# Nanobody variants against a desulfoferrodoxin domain protein

The target is a desulfoferrodoxin ferrous iron-binding domain-containing protein from Gammaproteobacteria.

Target sequence: MDRRKFFAVSLAGAAGSLLVAKPVLAGSGNALKTSLAGGIYYTKENPGRWAAKAGGHAPLVESQKGMVMVTTPHEMNEYEHYIIKHTLLDANMNVLGETLFDPMKDKAAVSQYEIKDYRGVAYALSMCNLHDCWVTEFTV

Starting nanobody, numbered sequentially rather than by an antibody scheme: QLQLVESGGGLVQAGGSLRLSCTASGSVYYNGWFRQGPGKEREFVAVIIVGVDYTYYVDSVKGRFTISRDNAKNTLYLQMNSLKSEDTAVYYCAAIIYGEYSERYWGKGTRVTVSS

A model of the two together, with the target as the first chain:
């Protein structure tokens, strides 16, 4: 099964990290960054409207020596309710790897990656077909 | 609160075998082994996802280690064959409960020493 480089569709930390890089120096307002996490994408710390769903949606990351495994502890209930994909992003929002799931074949939302040319801050995205995109920050 | 109890560690000669066990006090979704060698950080070894046909191993142990589970006893196993001195470590059982946040529960660890 071939894996493709990411075609950027998701709210892929839609500037979450880029907004963090924006100079907050120009003002005291951080309302945009606050509303992004828990509003547009979701994290364990900022689950927003999905607070009751965070336990099954925030991805778990095992990362060591460039080997990365991402697990979303979520049912793969055929096309009714499942994890659509995992996407790994580097600190500049470039795609490090992506796995599209087929819930008819993939009975667990688990993916693995070998990251050869990047070390540093990274983000694991886990997209549910019903409960939006969830992000976990980690280090490669 | 989930409790994990490891056993089976010990001293073994290089080339030998050991079987580690980990009994969980309740049902788990993710059940796996990590290890921490002398002067090293804790590292992933192997995992099984309960209820599906999924296992994953770090490359350094593939072909030598086999993870398995007795679901009736709620017990995870790690069969370690062809042991090497670099396998010397404290081995930790880890688990995640289905539907909870990605919090890993940890056992106390069981020590494996591989002598040459």
């Amino acid at each position: 099964m071939d894996r493709r480089k990411f075609f950027a569709v998701s709210l892929a930390g839609a500037a979450g990290s880029l907004l963090v890089a924006k100079p907050v120096l120009a003002g005291s307002g951080n309302a945009l960054k606050t509303s992004l996490a828990g509003g547009i994408y979701y994290t364990k710390e900022n689950p927003g409207r999905w607070a009751a769903k965070a336990g099954g949606h925030a991805p778990l990351v095992e990362s060591q020596k460039g080997m990365v495994m991402v697990t979303t502890p979520h049912e793969m209930n055929e096309y009714e309710h499942y994890i659509i994909k995992h996407t790994l992003l580097d600190a500049n929002m470039n795609v490090l790897g992506e796995t599209l799931f087929d819930p008819m074949k993939d009975k667990a939302a688990v993916s693995q990656y070998e990251i050869k040319d990047y070390r540093g801050v990274a983000y694991a995205l886990s997209m549910c077909n019903l409960h939006d995109c969830w992000v976990t920050e980690f280090t490669v | 609160q989930l409790q994990l109890v490891e056993s089976g560690g010990g001293l073994v000669q290089a080339g030998g075998s050991l079987r580690l066990s980990c009994t969980a006090s309740g049902s788990v979704y993710y059940n796996g082994w990590f290890r921490q060698g002398p002067g090293k950080e804790r590292e992933f070894v192997a995992v099984i996802i309960v209820g599906v046909d999924y296992t994953y191993y770090v490359d350094s142990v593939k072909g030598r280690f086999t993870i398995s589970r007795d679901n009736a006893k709620n017990t995870l196993y790690l069969q370690m064959n062809s042991l090497k001195s670099e396998d010397t470590a404290v081995y930790y059982c880890a688990a995640i409960i289905y539907g909870e946040y990605s919090e890993r529960y940890w056992g106390k660890g069981t020590r494996v020493t591989v002598s040459s």

Every structure and outcome here is predicted by computation, not measured.

## Y98L + Y101H

Binder Tyr98 rests against target Glu75 and hydrogen-bonds to its backbone, while binder Tyr101 covers target Lys44, Ala54 and Gly55. What do smaller side chains do?

Result: The variant scores far above the start, and both replacements are kept. Leu98 lies along target Pro73, His74 and Glu75, while His101 makes only glancing contact. Binder Gly99 gains a backbone hydrogen bond with target Pro73, suggesting that less bulk lets the loop settle closer.

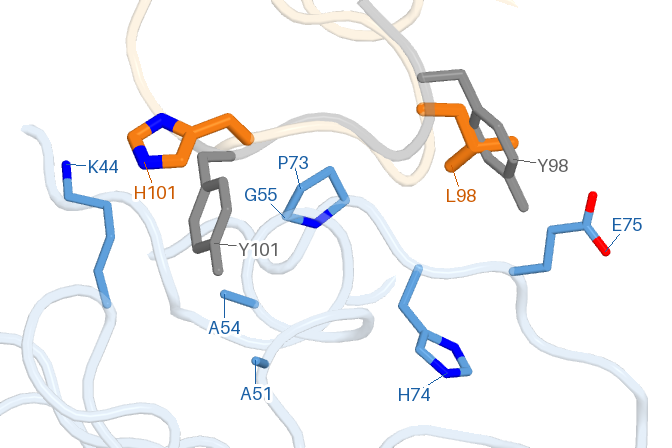
Y98L + Y101H near target Lys44, Gly55 and Pro73 to Glu75, with old side chains gray, new ones orange and target residues blue. In every panel, a dashed line is a polar contact in that particular model; only those that persist from model to model count as bonds in the text.

## G99A + S102T

Binder Gly99 and Ser102 hydrogen-bond to the target backbone at Pro73 and Ala58, respectively. Does an extra methyl group on each matter?

Result: It scores level with the best design so far, and neither replacement is kept. Ala99 retains the backbone bond. Thr102 trades its bond for packing against target Lys44 and Ala54, perhaps an even exchange.

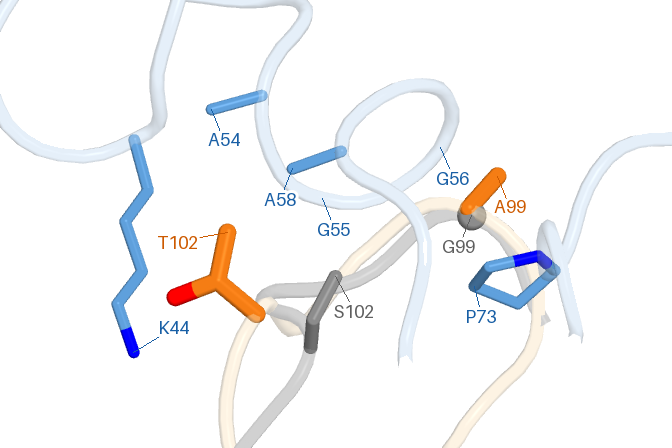
G99A + S102T near target Lys44, Ala54, Ala58 and Pro73.

## V52T + L98Y

Binder Val52 touches target Lys107 and Ala108, and binder Leu98 lines the target's Pro73 loop. How do threonine and a restored tyrosine compare?

Result: The pair scores below the best design so far. Thr52 loses target Ala108, while Tyr98 touches the same residues as leucine. These loops may prefer nonpolar partners, though neither replacement is isolated.

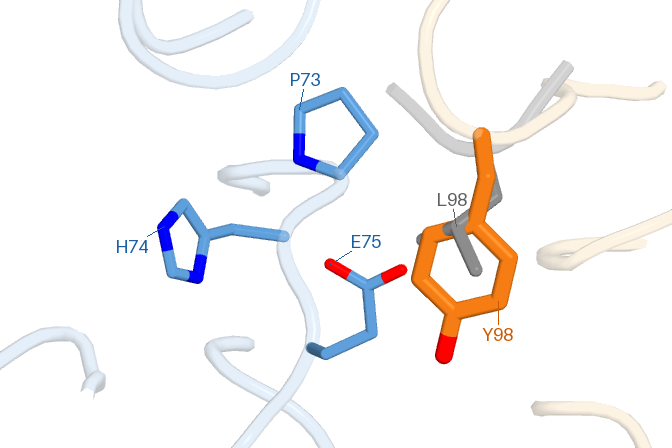
L98Y beside target Pro73, His74 and Glu75.

## G99D + R104Y

Binder Gly99 bonds to target Pro73. Binder Arg104 lies along a target strand, touching Leu60, hydrogen-bonding to the Val61 backbone and forming a salt bridge with Glu62. What if one gains a charge and the other loses one?

Result: This variant scores below the best design so far. Asp99 keeps the backbone bond, but Tyr104 only grazes target Glu62, which also loses its hydrogen bond from binder Tyr30. Depriving that carboxylate of partners is the likely cost.

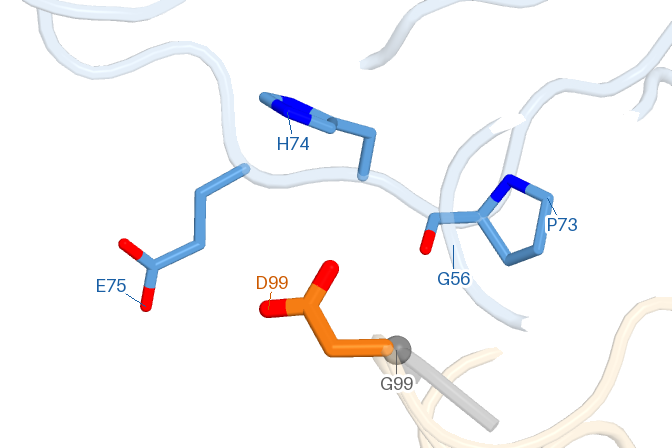
G99D near target Gly56 and Pro73 to Glu75.

## Y29R + E103I

Binder Tyr29 leans on target Pro73, and binder Glu103 forms a salt bridge with target Lys44. How do arginine and isoleucine fare in their places?

Result: They score far below the best design so far, with no reliable placement on the target. Removing both a ring contact and a charge pair could be responsible, but there are no new contacts to inspect.

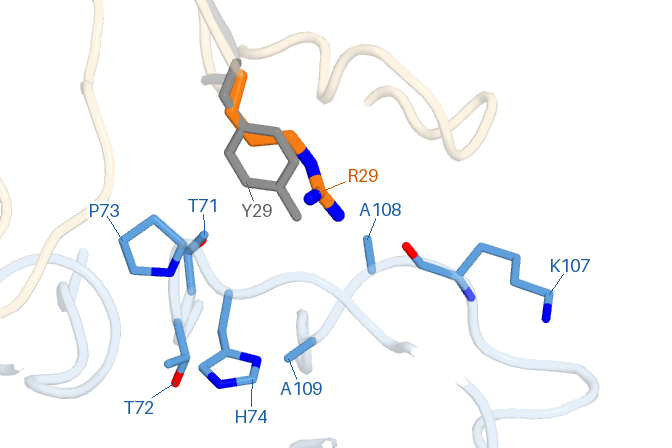
Y29R, overlaid on the earlier design's pose, near target Thr71, Pro73 and Lys107.

## Y29F + H101Y

Binder Tyr29 contacts target Pro73, while binder His101 brushes target Lys44 and Gly55. What if the first sheds its hydroxyl and the second returns to tyrosine?

Result: The variant scores about even with the best design so far, which stays. Phe29 touches target Pro73 and Ala108, and Tyr101 meets target Lys44 and Ala54. Both seem tolerated here, unless their effects cancel.

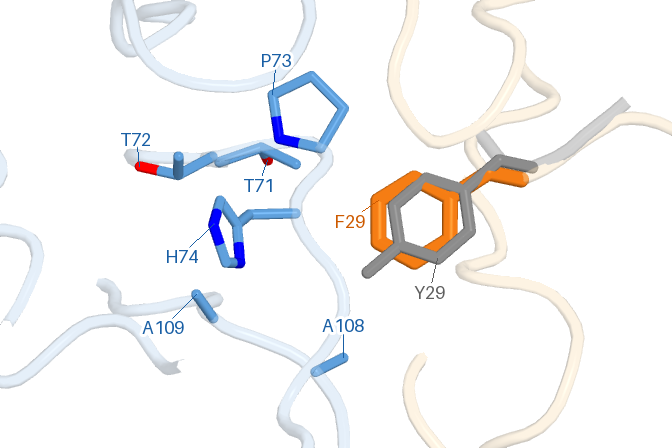
Y29F near target Thr71, Pro73 and Ala108.

## Y29F + E103K

Binder Tyr29, against target Pro73, again becomes phenylalanine. What happens when binder Glu103, the partner of target Lys44, also reverses its charge?

Result: This combination scores far below the best design so far. Phe29 packs as in the previous variant, while Lys103 finds no lasting contact. That points toward the charge reversal, plausibly through repulsion from target Lys44.

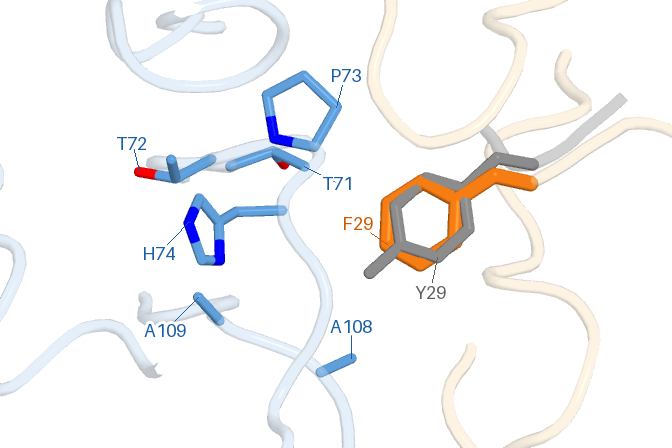
Y29F beside target Thr71 to His74, Ala108 and Ala109.

## I49L + L98I

Binder Ile49 touches Val110 on a target strand, and binder Leu98 touches target Pro73 to Glu75. Does it matter where these side chains branch?

Result: The swap scores below the best design so far. Leu49 adds target Thr71 and Ile98 keeps the same neighbors. Binder Tyr56 and Val58 lose target Met67, but they also do so in the neutral Y29F + H101Y, so the contacts leave this unexplained.

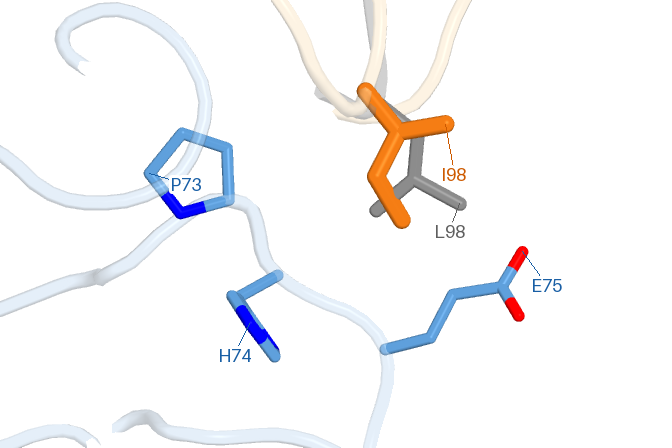
L98I beside target Pro73, His74 and Glu75.

## Y29R + E103G

Binder Tyr29 sits on target Pro73, and binder Glu103 pairs with target Lys44. What does arginine at 29 do alongside glycine at 103?

Result: The variant scores far below the best design so far, and its position on the target is uncertain. As with Y29R + E103I, the missing ring, the missing acid or the added positive charge could be the cause.

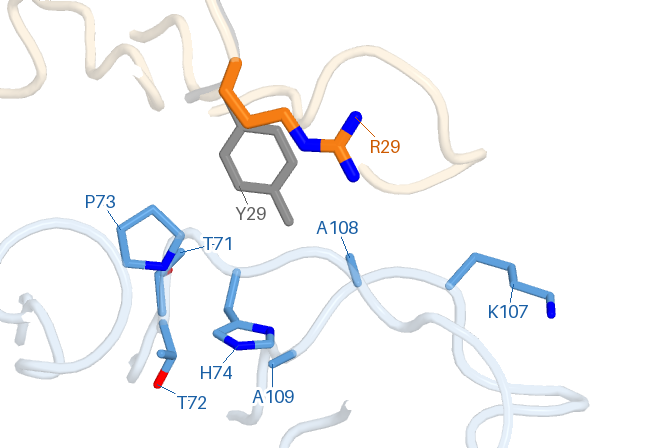
Y29R, superimposed on the earlier design's pose, near target Pro73, Lys107 and Ala108.

## Y54F + H101D

Binder Tyr54 covers target Met69 and Val110 and hydrogen-bonds to target Gln112. Binder His101 skims target Lys44 and Gly55. What follows from dropping the hydroxyl and introducing an acid?

Result: Scoring above the best design so far, this pair is carried forward. Phe54 packs against all three strand residues, while Asp101 has no persistent contact. Binder Tyr29 gains hydrogen bonds to target Thr71 and the Thr72 backbone. A shifted fit may help, as may negative charge near the target's lysines.

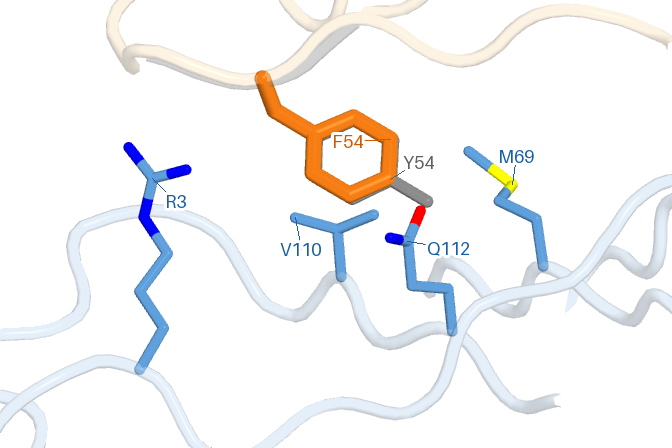
Y54F near target Met69, Val110 and Gln112, with the old binder overlaid on the new pose.

## D53I + S102F

Binder Asp53 has no regular target partner, and binder Ser102 now touches target Gly55 and Pro73. How do larger, hydrophobic residues fare?

Result: They score far below the best design so far. Ile53 remains without a partner, Phe102 meets target Lys44 instead, and binder Tyr29 loses both hydrogen bonds. The ring may be too large for serine's place, disturbing the fit.

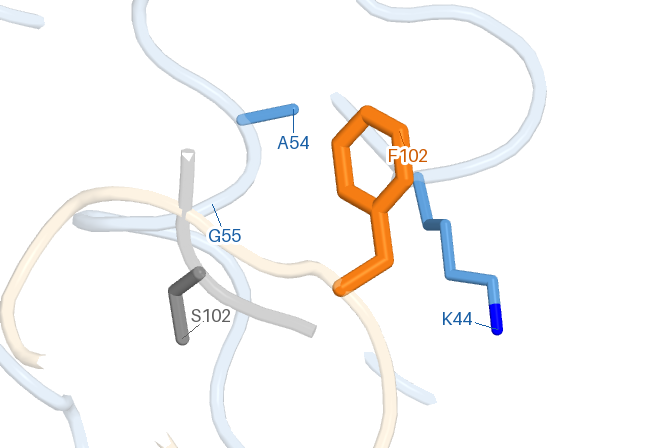
S102F near target Lys44, Ala54 and Gly55, with the old binder overlaid on the new pose.

## I96Y + E100D

Binder Ile96 touches target Leu60 and Pro73. Binder Glu100 meets a target helix, resting on Lys53 and hydrogen-bonding to His57 and the Gly56 backbone. What do a ring and a shorter acid change?

Result: The variant scores above the best design so far and takes its place. Tyr96 retains only target Leu60. Asp100 forms a salt bridge with target Lys53 and a backbone hydrogen bond with target Gly55. The shorter acid may position its charge better, though Tyr96 could share the credit.

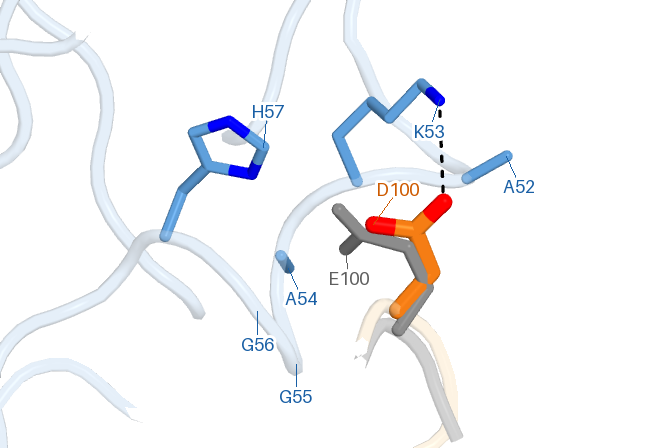
E100D beside target Ala52 to His57.

## F54K + Y96H

Binder Phe54 lies over target Met69 and Val110, and binder Tyr96 over target Leu60. How do more polar side chains compare?

Result: Together they score below the best design so far. His96 still touches target Leu60, but Lys54 holds no stable contact, and binder Asp100 loses its salt bridge. Lysine probably suits the hydrophobic strand surface poorly.

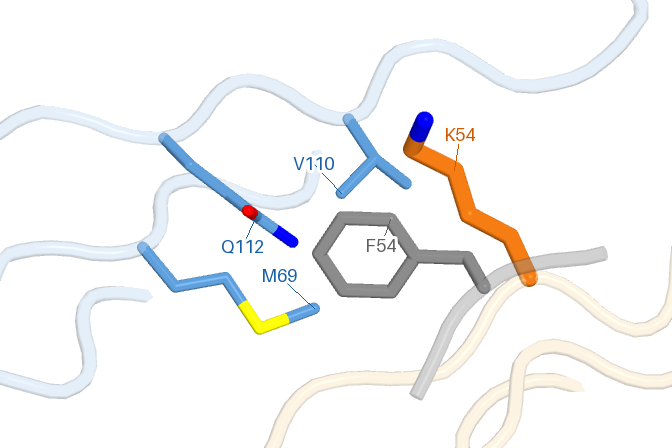
F54K near target Met69, Val110 and Gln112.

## Y29F + L98F

Binder Tyr29 now packs along target Thr71 to Pro73 and hydrogen-bonds to both threonines, while binder Leu98 touches target Pro73 and His74. What if both become phenylalanine?

Result: This scores far below the best design so far. Phe29 touches target Thr71, Pro73 and Ala108 without the hydrogen bonds, and Phe98 adds target Glu75. The hydroxyl, seemingly dispensable earlier, may matter now that it has partners. Extra bulk at 98 may also hurt.

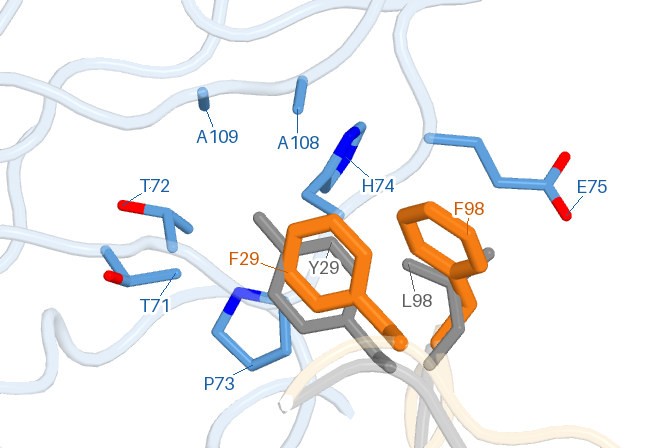
Y29F + L98F near target Thr71 to Glu75 and Ala108.

## Y96K + S102K

Binder Tyr96 contacts target Leu60, and binder Ser102 sits against target Gly55 and Pro73. What do two lysines do here?

Result: The lysines score far below the best design so far. Lys96 leaves target Leu60 for Pro73, Lys102 finds no consistent partner, and binder Gly99 and Asp100 lose contacts with the target helix. Long, positive side chains likely unsettle this loop near target Lys53.

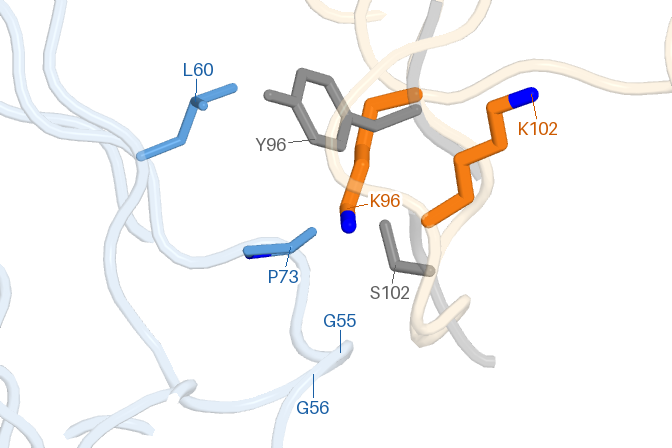
Y96K + S102K near target Gly55, Gly56, Leu60 and Pro73.

## S102R + R104S

Binder Ser102 touches target Gly55 and Pro73, and binder Arg104 pairs with target Glu62. What if serine and arginine trade places?

Result: The exchange scores far below the best design so far and yields no dependable model of the complex. Crowding at 102 and loss of the salt bridge are both plausible causes.

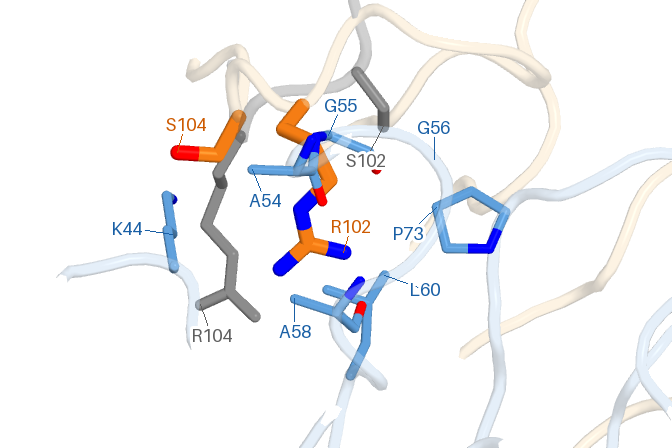
S102R + R104S, overlaid on the earlier design's pose, near target Lys44, Gly55, Leu60 and Pro73.

## What does this target want from a binder?

The best design overall carries Y54F + I96Y + Y98L + E100D + Y101D. It scores far above the start, with a confidently predicted interface.

Final sequence: QLQLVESGGGLVQAGGSLRLSCTASGSVYYNGWFRQGPGKEREFVAVIIVGVDFTYYVDSVKGRFTISRDNAKNTLYLQMNSLKSEDTAVYYCAAYILGDDSERYWGKGTRVTVSS

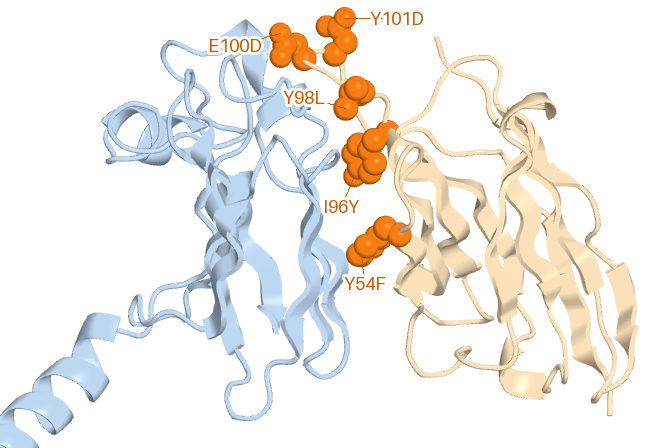
The final complex, with the target pale blue, the binder pale orange and side chains that differ from the start as orange spheres.

The predictions favor hydrophobic cover for the target's strands: binder Ile49 and Phe54 over target Met69 and Val110, binder Tyr56 beside them, and binder Tyr96 on target Leu60. Around target Pro73, they favor the binder's Leu98, the backbone of Gly99, and Tyr29 with both ring and hydroxyl. Nonpolar binder Val52 meets target Lys107 and Ala108.

They also favor complementary polar groups: binder Arg104 and Tyr30 for target Glu62, and binder Asp100 for target Lys53. Binder Glu103 appears worth keeping, although its salt bridge is absent from the final model.

Because replacements come in pairs, individual preferences remain inferences. On the binder, the predictions argue against arginine at 29, lysine at 54 or 96, aromatic rings at 98, large side chains at 102, and removing the acid at 103 or the arginine at 104.